# Tuning a minibinder against a DUF4160 protein

The target was a DUF4160 domain-containing protein from Gemmatimonadota.

Target sequence: MGTVHRESGFTFRIWPNDHRPPHVHVRKGGEVALINLSPVSVRDRRTMKLRNLGSAVELVHRNAESLLSKWEDLHGA

Starting binder: SNSSPSSATKIAALRILIEFAREIIARKRARRGEKPQQQQQQQLEGLTEEQLSQKLQELIAENEADDDDLAEEEEQ

Backbone model:
């Protein structure tokens, strides 16, 4: 619940009641984006600048298995 | 079992980011009064992960340079 990973100043959060498809809320310095996990893609950029968005997607991609597993733990039976 | 075929997934993410970056830059140029270059950019089909990553970095740099150049010219 809440923050499931931190890397390079980014925080990654999974909310237990969020909608499918699986995604993570990524934050850095007040900037927010929503990134899908399966497959990894930008769900909603919101306020994240392109530089941080590129880094966020790459970090989600590197951690995709772990993040998706945590999503399933929070949303699966 | 669900292994991560990360290469194909990363390619898809990079294409989406590149399309996003292109739209942001086009919006900035339209605000400067530059008239429309709809669909003037190359297709992303067939590019490798490395080529897509390079193109994204170029667009990020272009976007930041547009901001700095525009602000500097307005100050004069």
């Amino acid at each position: 619940m809440g923050t499931v990973h931190r890397e390079s100043g980014f925080t990654f959060r999974i909310w237990p009641n969020d909608h499918r498809p699986p995604h993570v809320h990524v934050r850095k310095g007040g900037e927010v984006a929503l990134i899908n996990l399966s497959p990894v893609s930008v769900r909603d950029r919101r306020t994240m600048k392109l530089r941080n968005l590129g880094s966020a997607v790459e970090l989600v991609h590197r951690n995709a298995e772990s993040l998706l597993s945590k999503w399933e733990d929070l949303h699966g039976a | 079992s669900n292994s991560s075929p990360s290469s194909a997934t990363k390619i898809a993410a990079l294409r989406i980011l590149i399309e996003f970056a292109r739209e942001i830059i086009a919006r900035k140029r339209a605000r400067r009064g530059e008239k429309p270059q709809q669909q003037q950019q190359q297709q992303l089909e067939g590019l490798t992960e490395e080529q897509l990553s390079q193109k994204l970095q170029e667009l990020i740099a272009e976007n930041e340079a547009d901001d700095d150049d525009l602000a500097e010219e307005e100050e004069q």

The structures and effects described here were all computed, and none was measured.

## 1. Positions 20 and 56

We began with two swaps in the binder, phenylalanine 20 to tyrosine in its first helix and leucine 56 to asparagine in its second. The starting design had no reliable placement on the target, so the old residues' contacts were unknown. Predicted affinity held level and the placement stayed uncertain. The starting design remained the current lead.

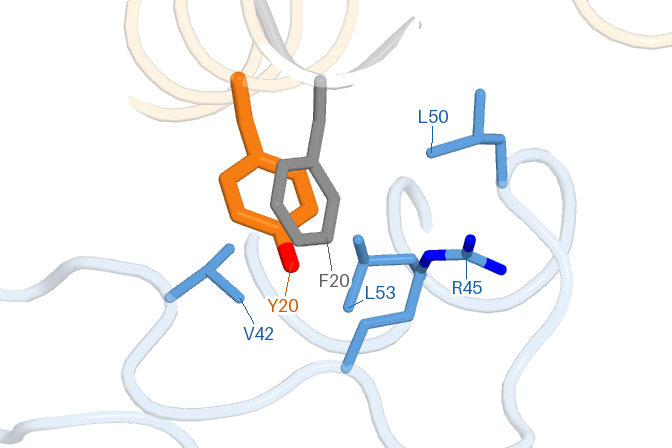
Phenylalanine 20 to tyrosine with target Val42, Arg45, Leu50 and Leu53; close-ups show old side chains gray, new ones orange and target residues blue. These views use one predicted model apiece and draw its polar contacts as dashes; some don't hold up in repeat predictions, and the text doesn't count them.

## 2. Positions 4 and 36

Next came two loop swaps, serine 4 to asparagine and proline 36 to glutamine. The predicted effect was negative, and we had no trustworthy contacts to explain why.

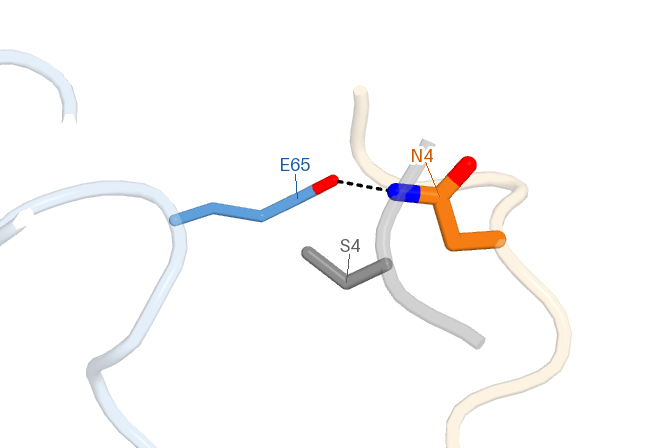
Serine 4 to asparagine, with target Glu65.

## 3. Positions 7 and 13

This candidate changed serine 7 to alanine and alanine 13 to leucine, both in the first helix. Predicted affinity was about the same, so neither was kept. We did get a readable interface, though. Ala7 made no lasting contact, while Leu13 lay against the target's Val40, Val57 and His61, a largely nonpolar patch suited to leucine.

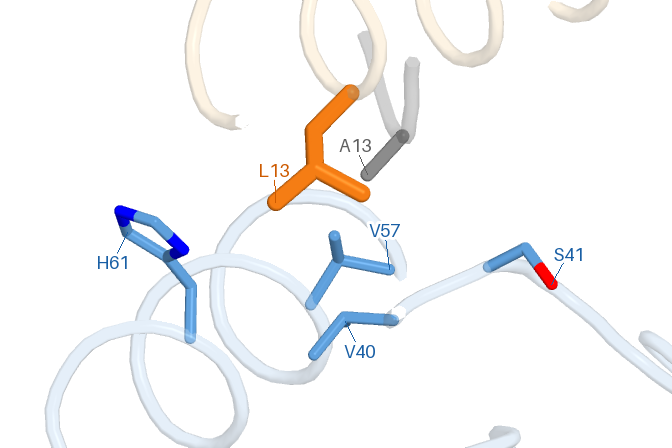
Alanine 13 to leucine, with target Val40, Ser41, Val57 and His61.

## 4. Positions 17 and 20

Further along that helix, we took leucine 17 to histidine and phenylalanine 20 to tryptophan. The candidate was predicted to bind worse. One swap added polarity and the other bulk, but without a dependable pose we could blame neither.

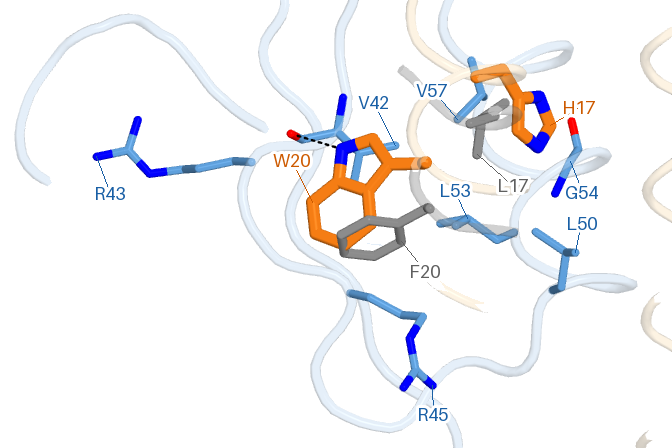
Leucine 17 to histidine and phenylalanine 20 to tryptophan, with target Val42, Arg45, Leu50, Leu53 and neighbors.

## 5. Positions 17 and 64

Here leucine 17 to tyrosine came with a charge reversal in the second helix, glutamate 64 to lysine. Predicted affinity fell. The binding geometry was still unresolved, and so was the cause.

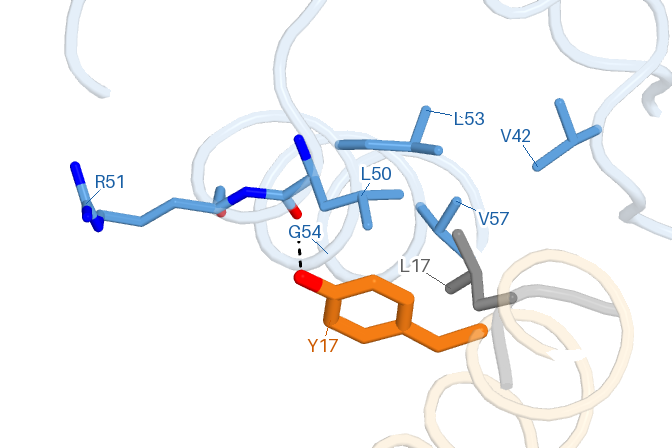
Leucine 17 to tyrosine, with target Leu50, Leu53, Gly54, Val57 and neighbors.

## 6. Positions 17 and 24

We repeated leucine 17 to tyrosine, now with isoleucine 24 to threonine. Predicted affinity decreased, again without a clear pose. Tyr17 was common to both declines, which made it a suspect, but it was never tested alone.

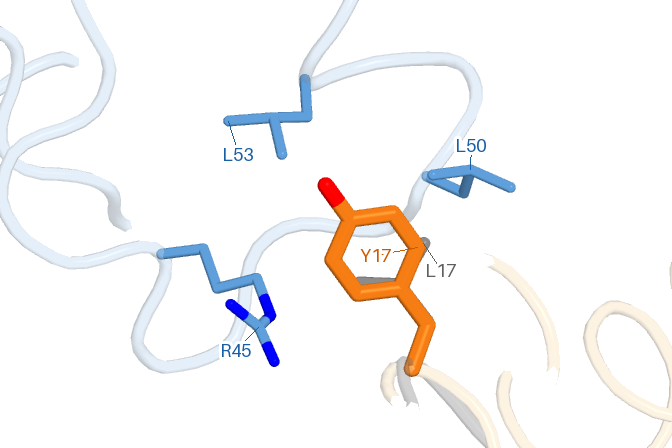
Leucine 17 to tyrosine, with target Arg45, Leu50 and Leu53, the old binder overlaid on the new pose.

## 7. Positions 10 and 20

Lysine 10 to asparagine and phenylalanine 20 to lysine moved a positive charge along the first helix and removed an aromatic ring. The predicted effect was negative. No credible placement emerged to tell us which change mattered.

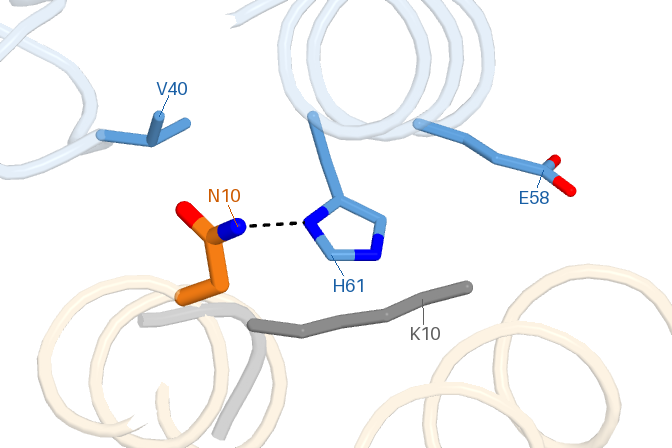
Lysine 10 to asparagine, with target Val40, Glu58 and His61.

## 8. Positions 20 and 58

We returned to phenylalanine 20 to tyrosine, alongside glutamate 58 to glutamine in the binder's second helix. Predicted affinity was essentially unchanged. The extra hydroxyl seemed tolerated, although that meant little while the pose remained doubtful.

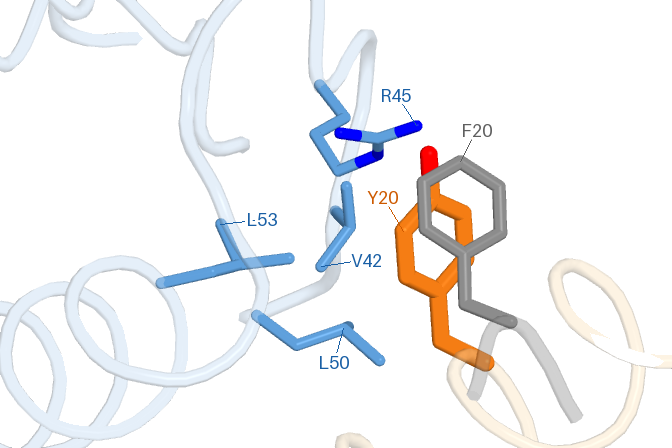
Phenylalanine 20 to tyrosine, with target Val42, Arg45, Leu50 and Leu53.

## 9. Positions 9 and 24

This candidate took threonine 9 to tyrosine and isoleucine 24 to leucine. The predicted effect was neutral. A larger side chain at 9 and a reshaped hydrophobic one at 24 left the binder unsettled.

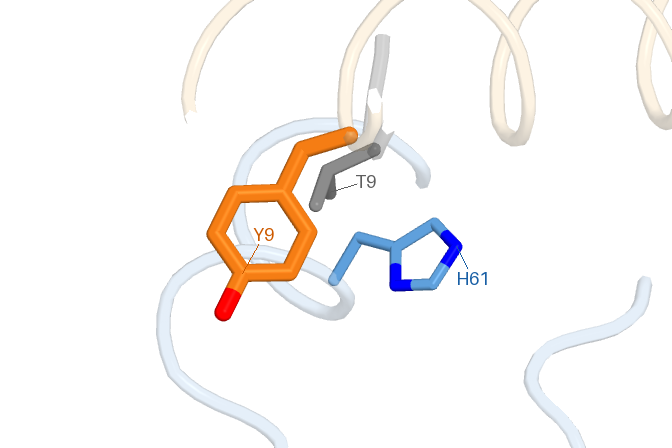
Threonine 9 to tyrosine, with target His61, the old binder overlaid on the new pose.

## 10. Positions 2 and 64

We added two aromatic rings, with asparagine 2 to phenylalanine in the opening loop and glutamate 64 to tyrosine in the second helix. Predicted affinity stayed about where it was, and neither ring found a dependable partner.

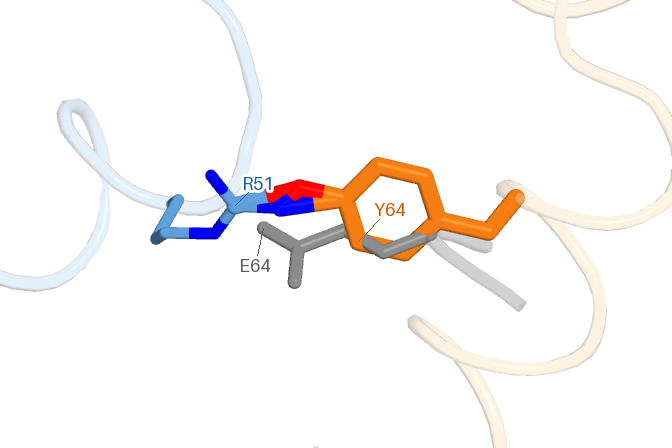
Glutamate 64 to tyrosine, with target Arg51.

## 11. Positions 4 and 6

Where the loop entered the first helix, we changed serine 4 to methionine and serine 6 to histidine. The candidate was predicted to bind about as well as the starting design, still the current lead. Its placement was just as unclear.

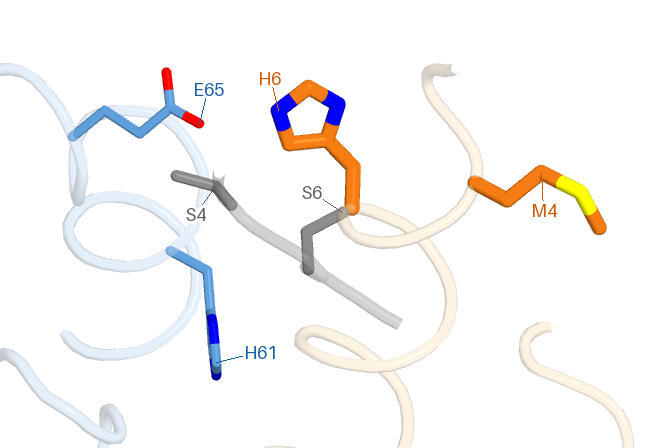
Serine 4 to methionine and serine 6 to histidine, with target His61 and Glu65.

## 12. Positions 16, 24 and 75

Now we made isoleucine 16 to threonine and isoleucine 24 to glutamate in the first helix, plus glutamate 75 to alanine in the second. None of the old residues had established contacts.

Predicted affinity rose, and this candidate became the current lead. Thr16 rested on the target's Val57, Glu24 formed a salt bridge with its Arg45, and Ala75 had no steady partner. The charge pair may have helped fix the helix in place, something isoleucine, leucine and threonine at 24 could not offer. Still, the three swaps arrived together and shared the credit.

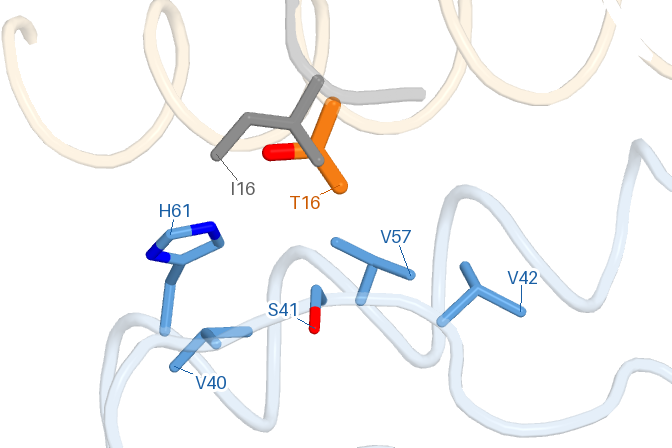
Isoleucine 16 to threonine, with target Val42, Val57, His61 and neighbors, the old binder overlaid on the new pose.

## 13. Positions 17 and 24

From there we took leucine 17 to phenylalanine and glutamate 24 to threonine. Leu17 had touched the target's Leu53 and Gly54, and Glu24 had paired with its Arg45.

This was predicted to bind worse than the current lead. The pose became unreliable, plausibly because a short, neutral threonine could not maintain the salt bridge.

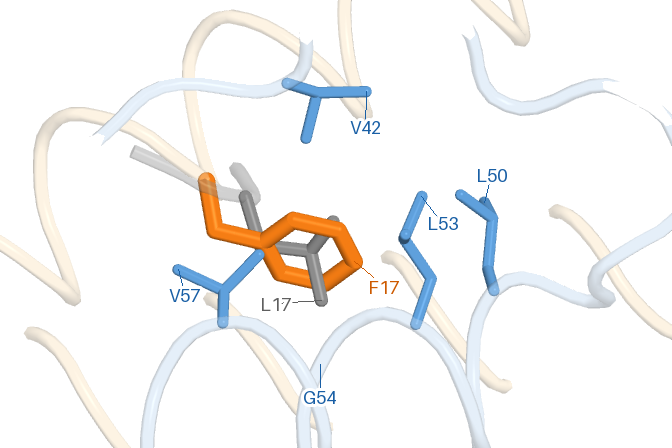
Leucine 17 to phenylalanine, with target Val42, Leu50, Leu53, Gly54 and Val57.

## 14. Positions 9, 17 and 73

This candidate combined threonine 9 to isoleucine, leucine 17 to phenylalanine and glutamate 73 to aspartate. Thr9 had leaned on target His61 and Arg62, and Leu17 on Leu53 and Gly54. Glu73 had no regular contact.

Predicted affinity held steady, and we kept the current lead. Ile9 retained the same partners and Asp73 found none. Phe17 additionally reached target Leu50, but the binder's Ile60 lost touch with that residue, perhaps an even trade. Since the pose survived Phe17, losing Glu24 looked the likelier problem in the previous candidate.

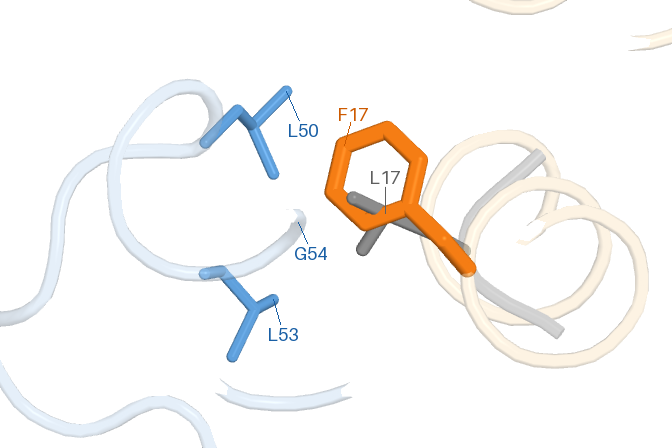
Leucine 17 to phenylalanine, with target Leu50, Leu53 and Gly54.

## 15. Positions 57 and 66

In the binder's second helix, we changed glutamine 57 to glutamate and aspartate 66 to leucine. Neither old residue consistently touched the target.

The predicted effect was positive, and both swaps entered the current lead. Glu57 made a salt bridge with target Arg51, while Leu66 stayed out of the interface. Adding a negative charge opposite an arginine was the natural explanation, though Leu66 could have helped indirectly, since leucine favors helices.

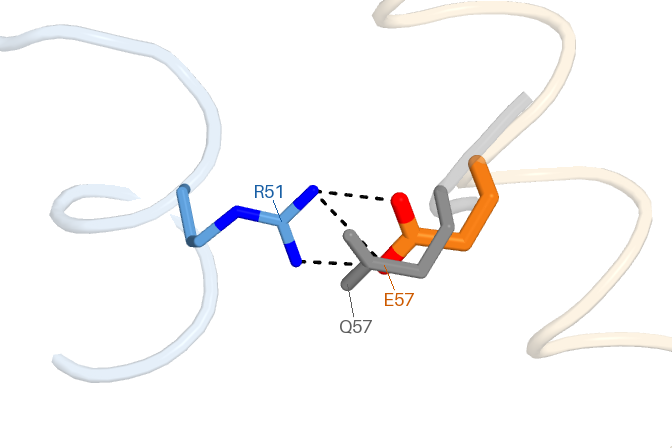
Glutamine 57 to glutamate, with target Arg51.

## 16. Positions 16 and 20

Next were threonine 16 to serine and phenylalanine 20 to tryptophan. Thr16 had sat against target Val57, and Phe20 among Val42, Arg45, Leu50 and Leu53.

Predicted affinity decreased, so the current lead stood. The binder shifted: Ser16 only grazed Val42, and Trp20 kept Val42 and Arg45 but lost both leucines. The binder's Ala13 also left target Val57 and Glu58. Its Lys10 traded packing on Glu58 for a salt bridge, its Ser6 gained a backbone hydrogen bond to His61, and its Ile60 met Arg51. Those gains apparently could not offset the lost packing. Tryptophan may have been too bulky, serine too small, or both.

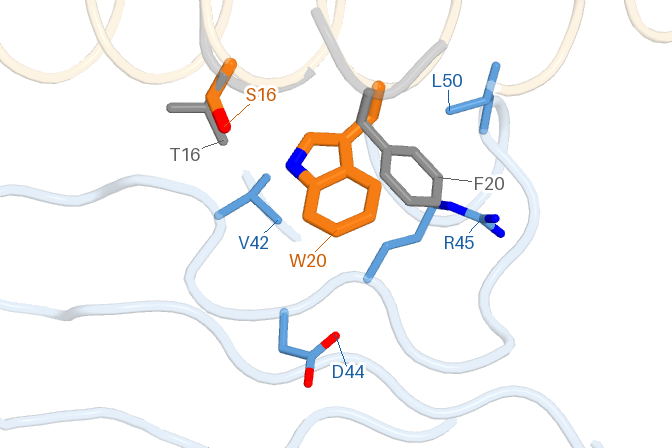
Phenylalanine 20 to tryptophan and threonine 16 to serine, with target Val42, Asp44, Arg45 and Leu50, the old binder overlaid on the new pose.

## 17. Positions 10 and 17

We then paired lysine 10 to arginine with leucine 17 to phenylalanine. In the current lead, Lys10 lay against target Glu58, and Leu17 against Leu53, Gly54 and Val57.

Predicted affinity increased sharply, and this became the current lead. Arg10 both packed against Glu58 and formed a salt bridge with it. Phe17 exchanged Val57 for Leu50, still covering Leu53 and Gly54, where glycine's lack of a side chain presumably left room for the ring. The binder's Ala13 gained target His61, and its Ile60 gained Arg51.

Phe17 had brought no gain in earlier combinations, so arginine's long reach and broad charged group may have mattered most, or the swaps may have worked together.

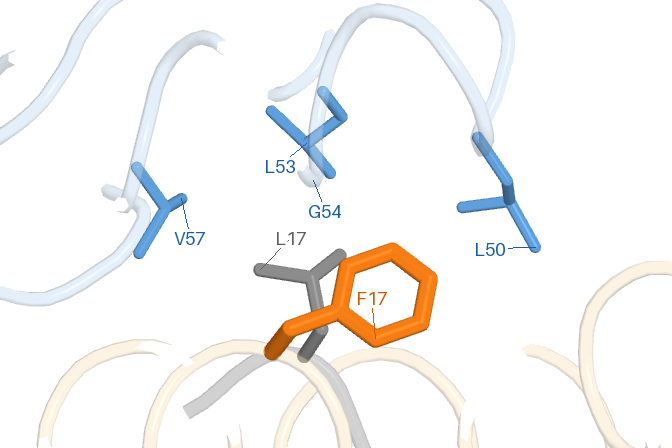
Leucine 17 to phenylalanine, with target Leu50, Leu53, Gly54 and Val57.

## 18. Positions 10 and 21

This candidate took arginine 10 to tryptophan and alanine 21 to aspartate. Arg10 had held the salt bridge to target Glu58, and Ala21 had just brushed Leu50.

Predicted affinity fell steeply, and we dropped both swaps. The binder no longer had a reliable placement. Tryptophan could not pair with a charge, and aspartate probably put one beside a hydrophobic patch. Either could have caused the loss.

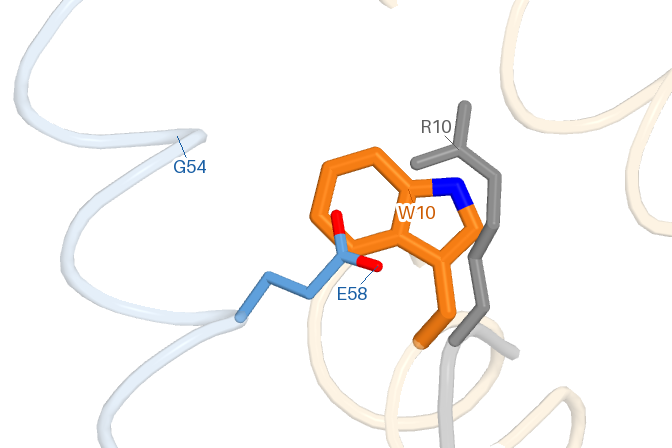
Arginine 10 to tryptophan, with target Gly54 and Glu58, the variant overlaid on the earlier design's pose.

## What this target wants

The best design was candidate 17, carrying Arg10, Thr16, Phe17, Glu24, Glu57, Leu66 and Ala75. It had a confidently modelled interface and was predicted to bind far better than the start.

Final binder: SNSSPSSATRIAALRTFIEFAREEIARKRARRGEKPQQQQQQQLEGLTEEQLSQKLEELIAENEALDDDLAEEEAQ

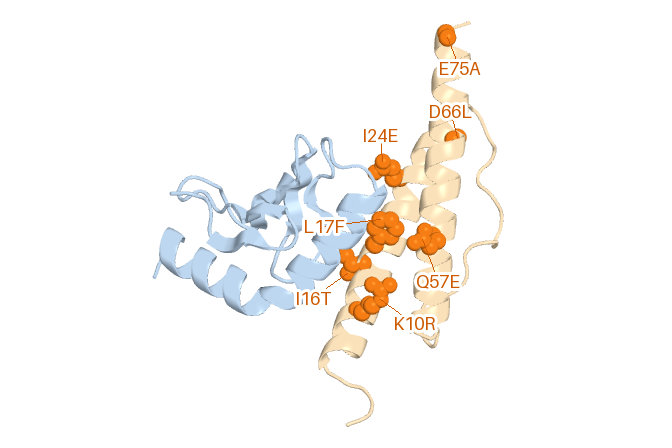
The final complex, with the target pale blue, the binder pale orange and side chains differing from the start as orange spheres.

The predictions favored a hydrophobic center on the binder's first helix. Phe17 and Phe20 both met target Leu50 and Leu53, with Phe17 also covering Gly54 and Phe20 reaching Val42 and Arg45. Small side chains completed that face: Ala13 against Val57, Glu58 and His61, Thr9 against His61 and Arg62, and Thr16 against Val57 with a hydrogen bond to His61. From the second helix, Ile60 touched Arg51 and Asn63 touched Leu50.

Around that center, they favored complementary charges: binder Arg10 facing target Glu58, binder Glu24 facing Arg45, and binder Glu57 facing Arg51. The binder's Lys28 remained near the like-charged Arg45, a possible liability that went untested.

Since swaps always came in groups, the warnings were tentative. The predictions argued against uncharged residues at 10 or 24, serine at 16, histidine or tyrosine at 17, tryptophan or lysine at 20, and aspartate at 21.